# Antibody Fv design against a Nitrospinaceae RecO domain protein

The target was the DNA replication/recombination mediator RecO N-terminal domain-containing protein from Nitrospinaceae.

Target sequence: MALYKTRAIVLKSINLSESDRLVTFLTENSGKIKCVAKGARKVKNQFWGSLEPMSQVNLIYFGKENQNLYRLNQADIIDSSQLSAKILKKFIKEYIFWS

Starting Fv, numbered sequentially along each chain: VH: QVQLTESGPGLVAPSQSLSITCTVSGFSLLEYFVHWVRQPPGKGLEWLVVIDGSDFRAYNSALKSRLSISKDNSKSQVFLKMNSLQTDDTAMYYCARSYVMDYWGQGTTLTVSS VL: DIELTQSPATLSVTPGDSVSLSCRASQSVDNKLHWYQQKSHESPRLLIKYATQLHSGIPSRFSGSGSGTDFTLSINSVETEDFGMYFCQQTSSLEVTFGGGTKLEIK

Computed backbone of the complex, before any changes:
Amino acid sequence: MALYKTRAIVLKSINLSESDRLVTFLTENSGKIKCVAKGARKVKNQFWGSLEPMSQVNLIYFGKENQNLYRLNQADIIDSSQLSAKILKKFIKEYIFWS
Amino acid sequence: QVQLTESGPGLVAPSQSLSITCTVSGFSLLEYFVHWVRQPPGKGLEWLVVIDGSDFRAYNSALKSRLSISKDNSKSQVFLKMNSLQTDDTAMYYCARSYVMDYWGQGTTLTVSS
Amino acid sequence: DIELTQSPATLSVTPGDSVSLSCRASQSVDNKLHWYQQKSHESPRLLIKYATQLHSGIPSRFSGSGSGTDFTLSINSVETEDFGMYFCQQTSSLEVTFGGGTKLEIK
Repeated sequence: MALYKTRAIVLKSINLSESDRLVTFLTENSGKIKCVAKGARKVKNQFWGSLEPMSQVNLIYFGKENQNLYRLNQADIIDSSQLSAKILKKFIKEYIFWS
Repeated sequence: QVQLTESGPGLVAPSQSLSITCTVSGFSLLEYFVHWVRQPPGKGLEWLVVIDGSDFRAYNSALKSRLSISKDNSKSQVFLKMNSLQTDDTAMYYCARSYVMDYWGQGTTLTVSS
Repeated sequence: DIELTQSPATLSVTPGDSVSLSCRASQSVDNKLHWYQQKSHESPRLLIKYATQLHSGIPSRFSGSGSGTDFTLSINSVETEDFGMYFCQQTSSLEVTFGGGTKLEIK
């Protein structure tokens, strides 16, 4: 179990339970991952406003390497200039053009 | 491709209720915030209420007792209701998408007059 | 709620001038301060998000700076299409608020 840090783009965010959301990210170096955002449906949650699709974030998540579902620790909005050209090209190719 | 369109009654008598609809396309109401914002003639912008993708709601506290917001995800519609209208509720009413309002409708005018 | 005070209320300039518009918050909003333009008979248009981030499709002559309570929108070499109203907005609290606006008009 470890904490991972990466820059990412939010691809999708949906309700998982009464209090939680399931969020899919495209990460700079680890491809597509899924995280549980615990309490993201509650008042005064730390993720409010940062989990809409196309949001660009500094992401911190927790789990085992190559786990199917991680726990979201932190998602802070960043400027698109902080993202690598590689992730932007991959996002356009895989999620704008093909979707 | 992303569009929001407001529709409402145009003219309403004082003490009556307002019902305005925001019809959206190009995005899912399950994933995005939708805000209501109004602008009285010649005046600034006043935020009213938001509903987010998880159905959480936040309100302008001065107006909360008169406001309600709901949505129908299958019809891609967000509904604003406002009770006990007075003449100073006369304004352009907008809906806007996202936490930071990146897309706005064209607005619909409400006139409250006897 | 968080009050946003914009100054000046009106700014009269000649095309080609560079200008700065101020927005001051009654308490810290961190970087959750956004700028909108509204031209006559139009809906508001997002210019700057999170204090400094230029929104997609907005000309690079627009820029934003500041954090906490003091924020500035700058327009380098004003063009004739830039005249209109400018509003700041905070989303730091659950209750969103707008500033009163600055009118940018031709001298």

All structures and effects on binding described here were computed, not measured.

Step 1. Heavy E31P, S54L and Y99S with light L94Y probably impaired predicted binding relative to the parent (the best design so far, here the starting Fv). In the parent, heavy Glu31 hydrogen-bonded to the backbone of target Ser13, heavy Ser54 lay against target Arg21 and Arg41, and heavy Tyr99 and light Leu94 rested on target Trp48. The variant could not be placed reliably, so no single substitution could be blamed, and the set was dropped.

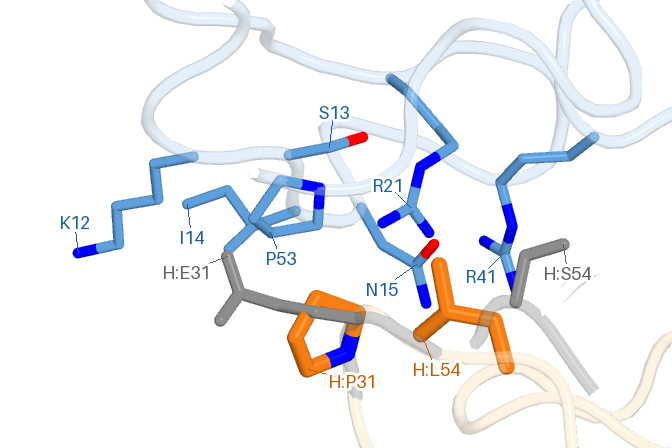
Heavy S54L and E31P laid onto the parent's pose near target Ser13, Arg21, Arg41 and Pro53, with old side chains gray, new ones orange and target residues blue. In every panel, a dashed line is a polar contact in that particular model; the text goes by what most predictions agree on, which may be fewer bonds.

Step 2. When heavy E31Y was introduced alone, the modelled complex was weaker. Glu31, in CDR-H1, had touched target Pro53 as well as bonding to target Ser13. The tyrosine variant had no dependable pose and was discarded. A rigid ring may have fitted poorly where a flexible side chain had been.

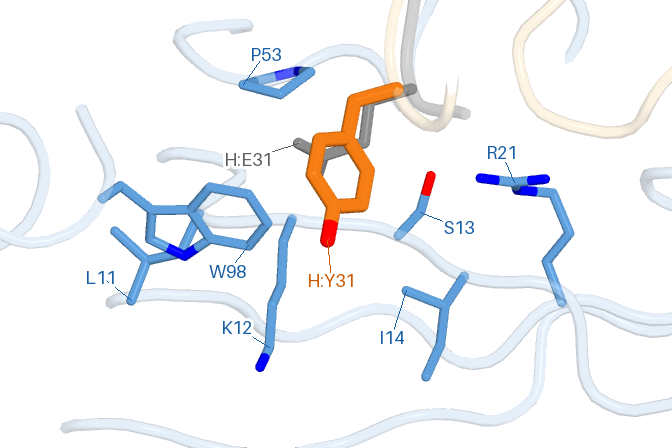
Heavy E31Y with target Ser13, Ile14 and Pro53.

Step 3. In terms of predicted binding, heavy F33I and V50I with light T52S were a step backward. Only heavy Phe33 had been in steady contact, covering target Trp48, Gly49 and Glu52 while its backbone bonded to that glutamate. Loss of its ring was the likeliest cause, though it was not isolated and the variant's position was uncertain. The parent stayed.

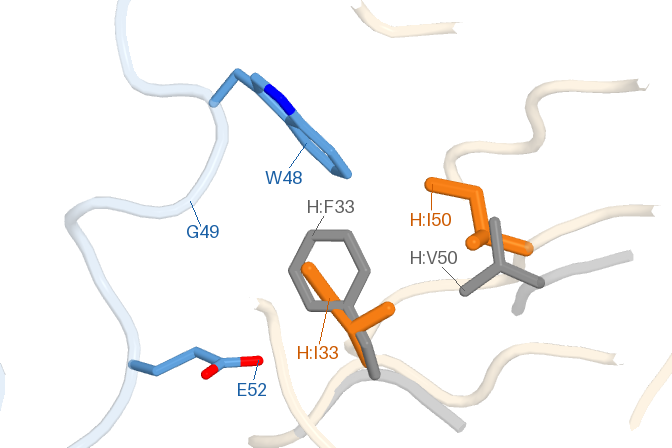
Heavy F33I and V50I with target Trp48, Gly49 and Glu52.

Step 4. Heavy Y32R, V50M, S54Y and F56L left the predicted hold on the target looser. Heavy Tyr32 had lain against target Glu52 and Pro53, heavy Ser54 against target Arg21 and Arg41, and heavy Phe56 against target Val43 and Trp48. With no credible complex to inspect, the effects could not be separated, and the combination was rejected.

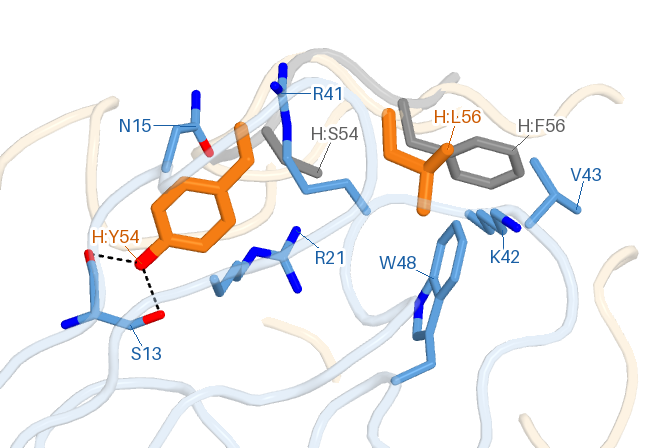
Heavy S54Y and F56L with target Arg21, Arg41, Val43 and Trp48.

Step 5. Heavy Y32R by itself probably improved binding in the model. Like the tyrosine, arginine touched target Pro53 and hydrogen-bonded to its backbone. Heavy Phe56 gained contact with target Lys42 and the light Ser92 backbone bonded to target Lys44, while heavy Ser98 lost its bond to target Glu52. A positive charge may have suited the vicinity of that glutamate, but no salt bridge appeared. This became the parent, suggesting that the loss in step 4 involved the other substitutions.

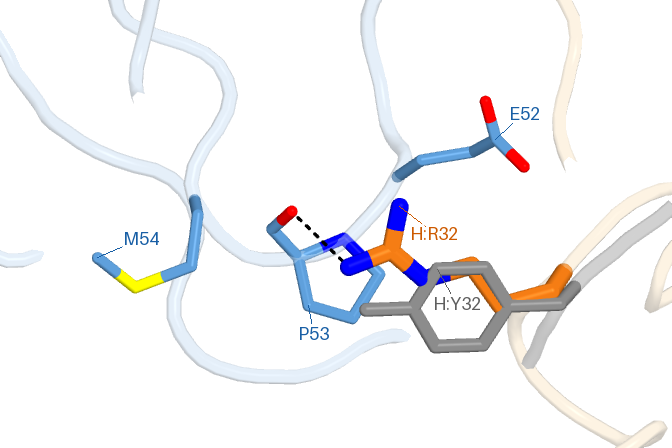
Heavy Y32R with target Glu52, Pro53 and Met54.

Step 6. With heavy S98K and light S93A and L94M, the computed complex was much weaker. Heavy Ser98 had only grazed target Glu52, and light Ser93 target Lys44, whereas light Leu94 had rested on target Lys44 and Trp48. No clear binding mode emerged, and the old contacts did not explain so large a loss. None was kept.

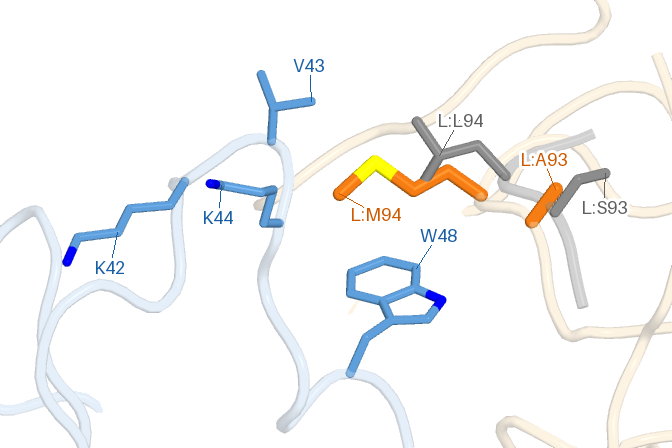
Light L94M and S93A with target Val43, Lys44 and Trp48.

Step 7. For predicted binding, heavy S54L and Y99F with light L94P were an improvement over the parent. The Fv shifted on the target. Heavy Leu54, in CDR-H2, spread over target Ser13, Ile14, Asn15 and Arg21, probably burying more strand surface than serine could, and its backbone bonded to Asn15. Heavy Phe99 kept the tyrosine's contacts with target Trp48, Gly49 and Glu52, so these did not need the hydroxyl. Light Pro94 sat on target Val43 and Trp48.

The shift cost hydrogen bonds from heavy Leu30, Glu31 and Arg32, but heavy Asp52 gained a salt bridge to target Arg21 and the light Thr91 backbone bonded to target Trp48. All three substitutions were carried forward, with the credit undivided.

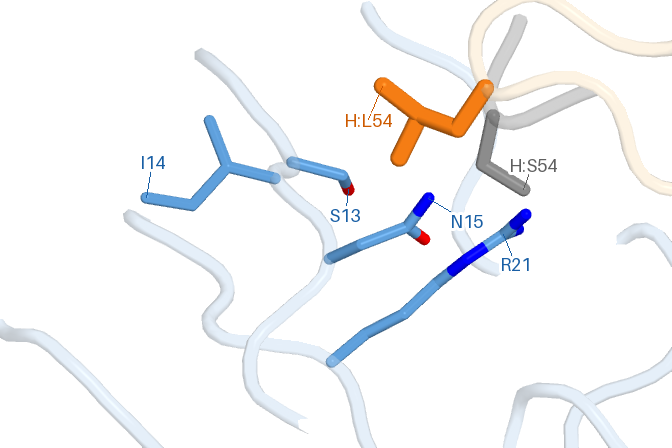
Heavy S54L with target Ser13, Ile14, Asn15 and Arg21, the old binder laid onto the new pose.

Step 8. Heavy E31M with light V96I tightened the modelled hold. Heavy Met31 stayed on target Pro53 and gave up the glutamate's hydrogen bond to target Tyr95. Light Ile96, in CDR-L3, reached target Trp48, which valine had not steadily touched, while heavy Arg32 eased away from target Glu52. Both new side chains plausibly suited the nonpolar rings they met, and both entered the parent.

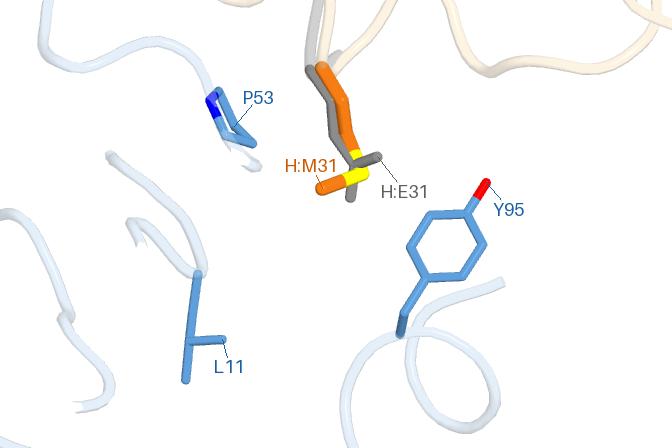
Heavy E31M with target Leu11, Pro53 and Tyr95.

Step 9. Heavy F33H and F99I with light T91L were predicted to impair binding severely. Both heavy phenylalanines had lain against target Trp48 and made backbone bonds to target Glu52, and the light Thr91 backbone had bonded to the same tryptophan. The variant found no convincing pose, perhaps because so much changed around one target residue, and it was dropped.

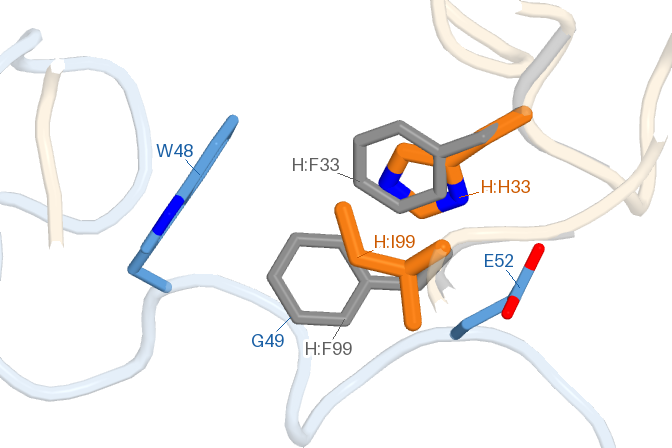
Heavy F99I and F33H laid onto the parent's pose beside target Trp48, Gly49 and Glu52.

Step 10. When heavy F33W and F99A were introduced, the predicted complex was far weaker. Its geometry was unresolved. Alanine could hardly have covered target Trp48 and Gly49 as heavy Phe99 had, and tryptophan may have been too large beside target Glu52, but neither was tested alone. The parent was retained.

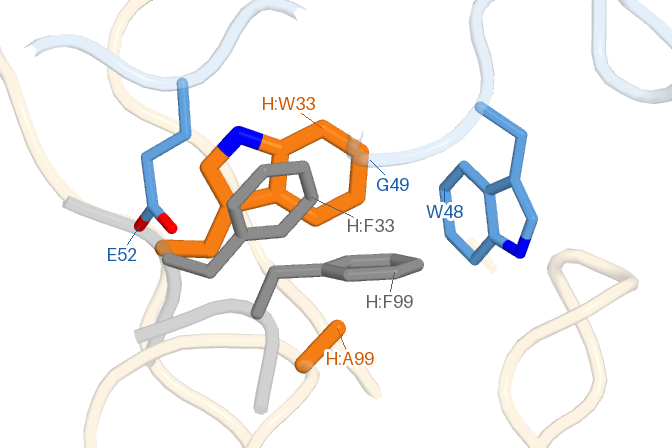
Heavy F33W and F99A laid onto the parent's pose beside target Trp48, Gly49 and Glu52.

Step 11. Heavy F33Q alone was a large step backward in computed binding. The variant lacked a trustworthy pose and was rejected. Glutamine could in principle have kept the backbone bond to target Glu52, so the loss pointed to the phenyl ring, whose flat face had met target Trp48 and Glu52.

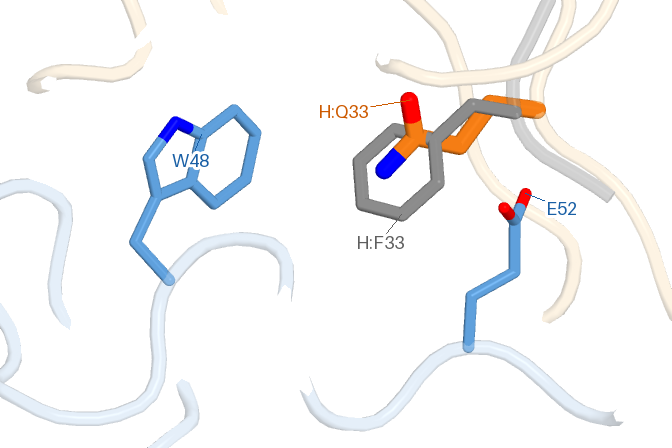
Heavy F33Q with target Trp48 and Glu52.

Step 12. Heavy F56D with light Q53M, T91S and S92N left the predicted hold tighter. Heavy Phe56 had lain along target Arg41, Lys42, Val43 and Trp48; aspartate instead formed salt bridges with target Arg21 and Arg41, joining heavy Asp52 at this basic patch. Light Met53, in CDR-L2, extended the glutamine's contact with target Asp79 to Ile77 and Ile78. Light Ser91 and Asn92 only brushed target Trp48.

Heavy Ala58 also met that tryptophan, and light Ser93 traded a bond to it for one to the target Val43 backbone, while heavy Leu54 lost its bond to target Asn15. Charge pairing and added nonpolar contact were both plausible causes, and all four substitutions were kept.

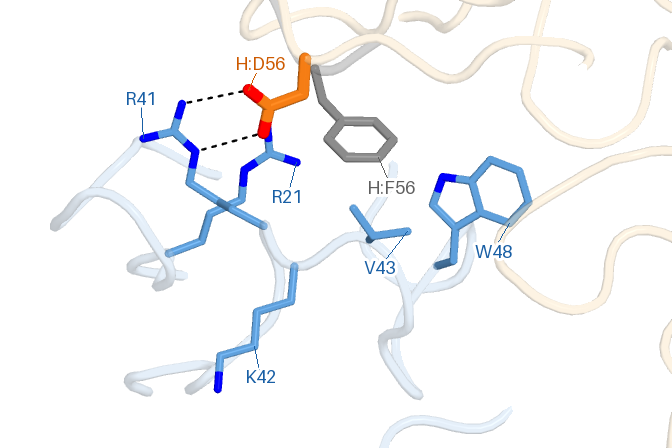
Heavy F56D with target Arg21, Arg41, Val43 and Trp48.

Step 13. Light K32H, S93L and E95A probably impaired modelled binding, and by a wide margin. Light Lys32 and Glu95 had been marginal at the interface, but light Ser93 had hydrogen-bonded to the backbone of target Val43 and Asn45. Leucine has no hydroxyl for such bonds, a possible explanation that the variant's uncertain placement left unconfirmed. The set was discarded.

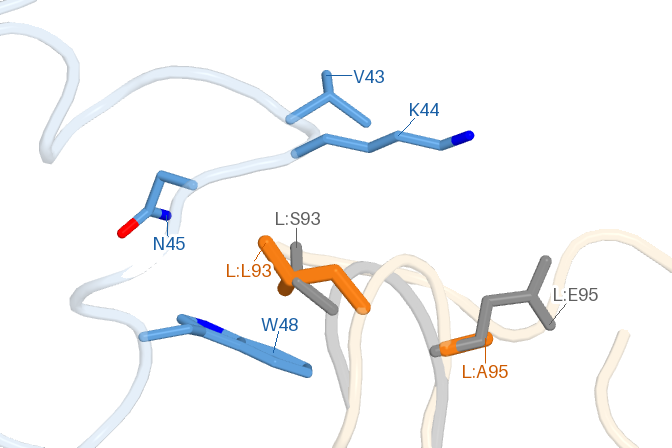
Light S93L and E95A laid onto the parent's pose near target Val43, Asn45 and Trp48.

Step 14. With light I96T, the complex was predicted to be much weaker. The smaller, polar threonine lost isoleucine's contact with target Trp48. Light Pro94 gained contact with that ring, but light Ser93 lost it, along with its bonds to target Val43 and Asn45. Isoleucine thus appeared to help seat the whole CDR-L3 loop, and it stayed.

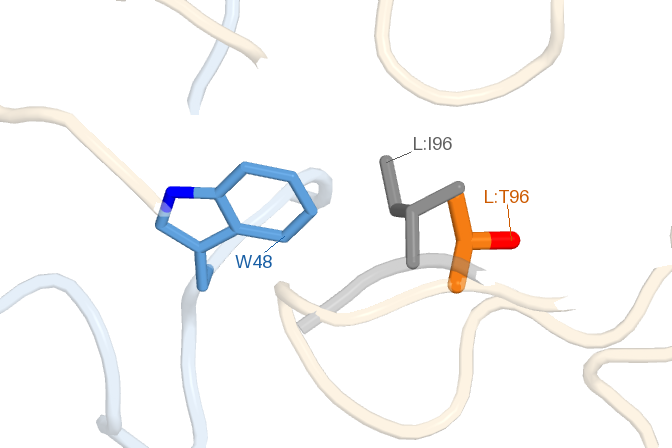
Light I96T with target Trp48.

Step 15. In predicted binding, heavy R32N, F33Y, D56F and F99Y fell far behind the parent. Both new tyrosines kept the backbone bonds to target Glu52, and heavy residue 32 was peripheral before and after. Heavy Phe56 returned to target Val43 and Trp48, forfeiting the salt bridges to target Arg21 and Arg41. Several contacts gained in step 12 also vanished, and hydrogen bonds regained elsewhere evidently did not compensate. Loss of the aspartate was the leading suspect, and the variant was dropped.

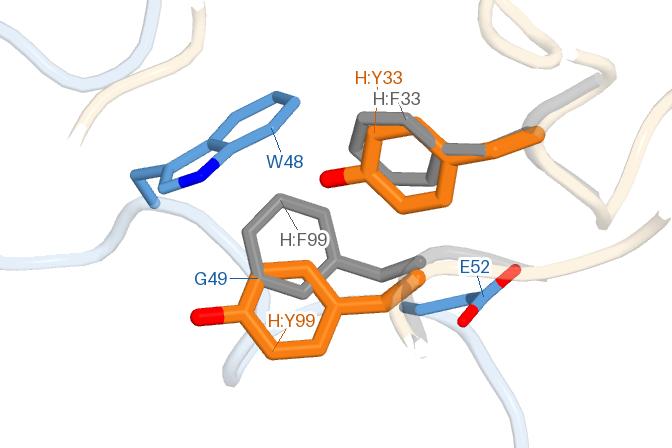
Heavy F33Y and F99Y with target Trp48, Gly49 and Glu52.

Step 16. Heavy F33Y alone left the computed hold about as it was. Tyrosine preserved the contacts with target Gly49 and Glu52 and added a hydrogen bond to the Gly49 backbone, without evident benefit. It was therefore unlikely to have caused the loss in step 15 by itself. The parent kept phenylalanine.

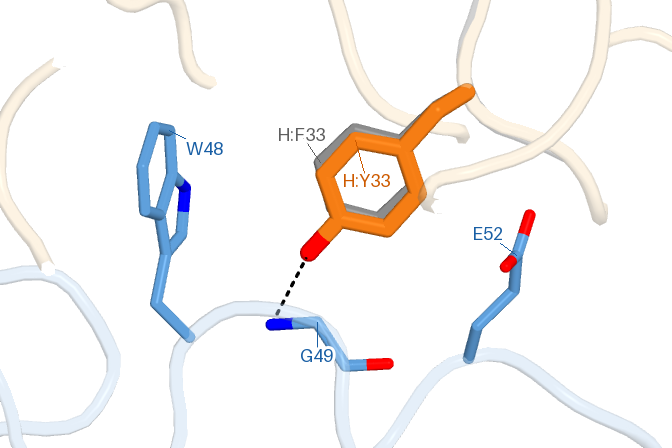
Heavy F33Y with target Trp48, Gly49 and Glu52.

Step 17. Heavy F33L and D56R were predicted to impair binding greatly. Leucine removed the ring that had covered target Gly49 and Glu52, and arginine put a positive charge where aspartate had paired with target Arg21 and Arg41. Either could have explained the absence of a well-defined complex, and neither was kept.

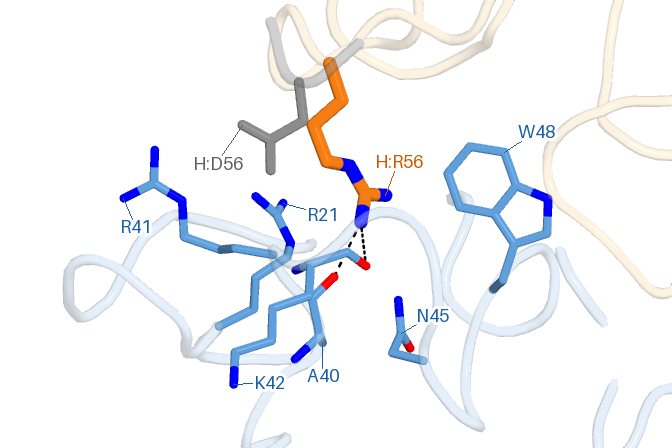
Heavy D56R with target Arg21, Arg41 and Trp48.

The best design was that of step 12, with a confidently modelled interface and far better predicted binding than the start. It carried heavy E31M, Y32R, S54L, F56D and Y99F, and light Q53M, T91S, S92N, L94P and V96I.

Final sequence: VH: QVQLTESGPGLVAPSQSLSITCTVSGFSLLMRFVHWVRQPPGKGLEWLVVIDGLDDRAYNSALKSRLSISKDNSKSQVFLKMNSLQTDDTAMYYCARSFVMDYWGQGTTLTVSS VL: DIELTQSPATLSVTPGDSVSLSCRASQSVDNKLHWYQQKSHESPRLLIKYATMLHSGIPSRFSGSGSGTDFTLSINSVETEDFGMYFCQQSNSPEITFGGGTKLEIK

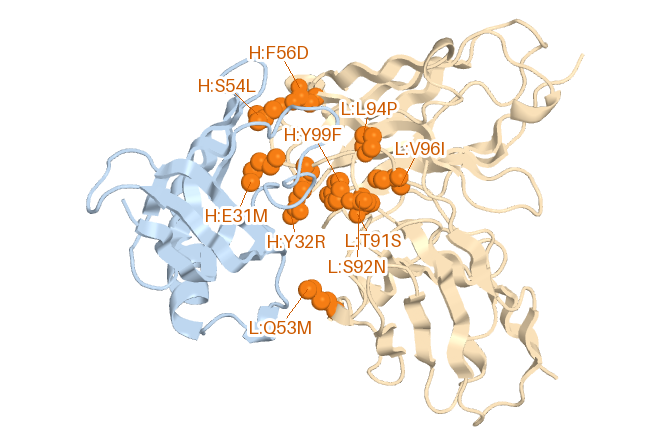
The final complex, with the target pale blue, the binder pale orange and side chains that differ from the start as orange spheres.

The predictions favored a binder that surrounded target Trp48, Gly49 and Glu52 with nonpolar side chains while bonding to Glu52 through its backbone. This meant phenylalanine or tyrosine at heavy 33, an aromatic ring at heavy 99 and isoleucine at light 96. At target Arg21 and Arg41 they favored negative charge, from aspartates at heavy 52 and 56, with heavy Leu54 covering the adjacent strand. Light Ser93 supplied hydrogen bonds to the target's Val43 and Asn45 backbone. At the edges, heavy Met31 met target Pro53, light Pro94 met target Val43, and light Tyr50 and Met53 met target Ile77, although their individual contributions were not isolated.

The clearest substitutions to avoid were glutamine at heavy 33, threonine at light 96 and, in the starting design, tyrosine at heavy 31, each disfavored on its own. Evidence from combinations also argued against other departures from phenylalanine or tyrosine at heavy 33 and 99, against replacing light Ser93, and against giving up the negative charge at heavy 56.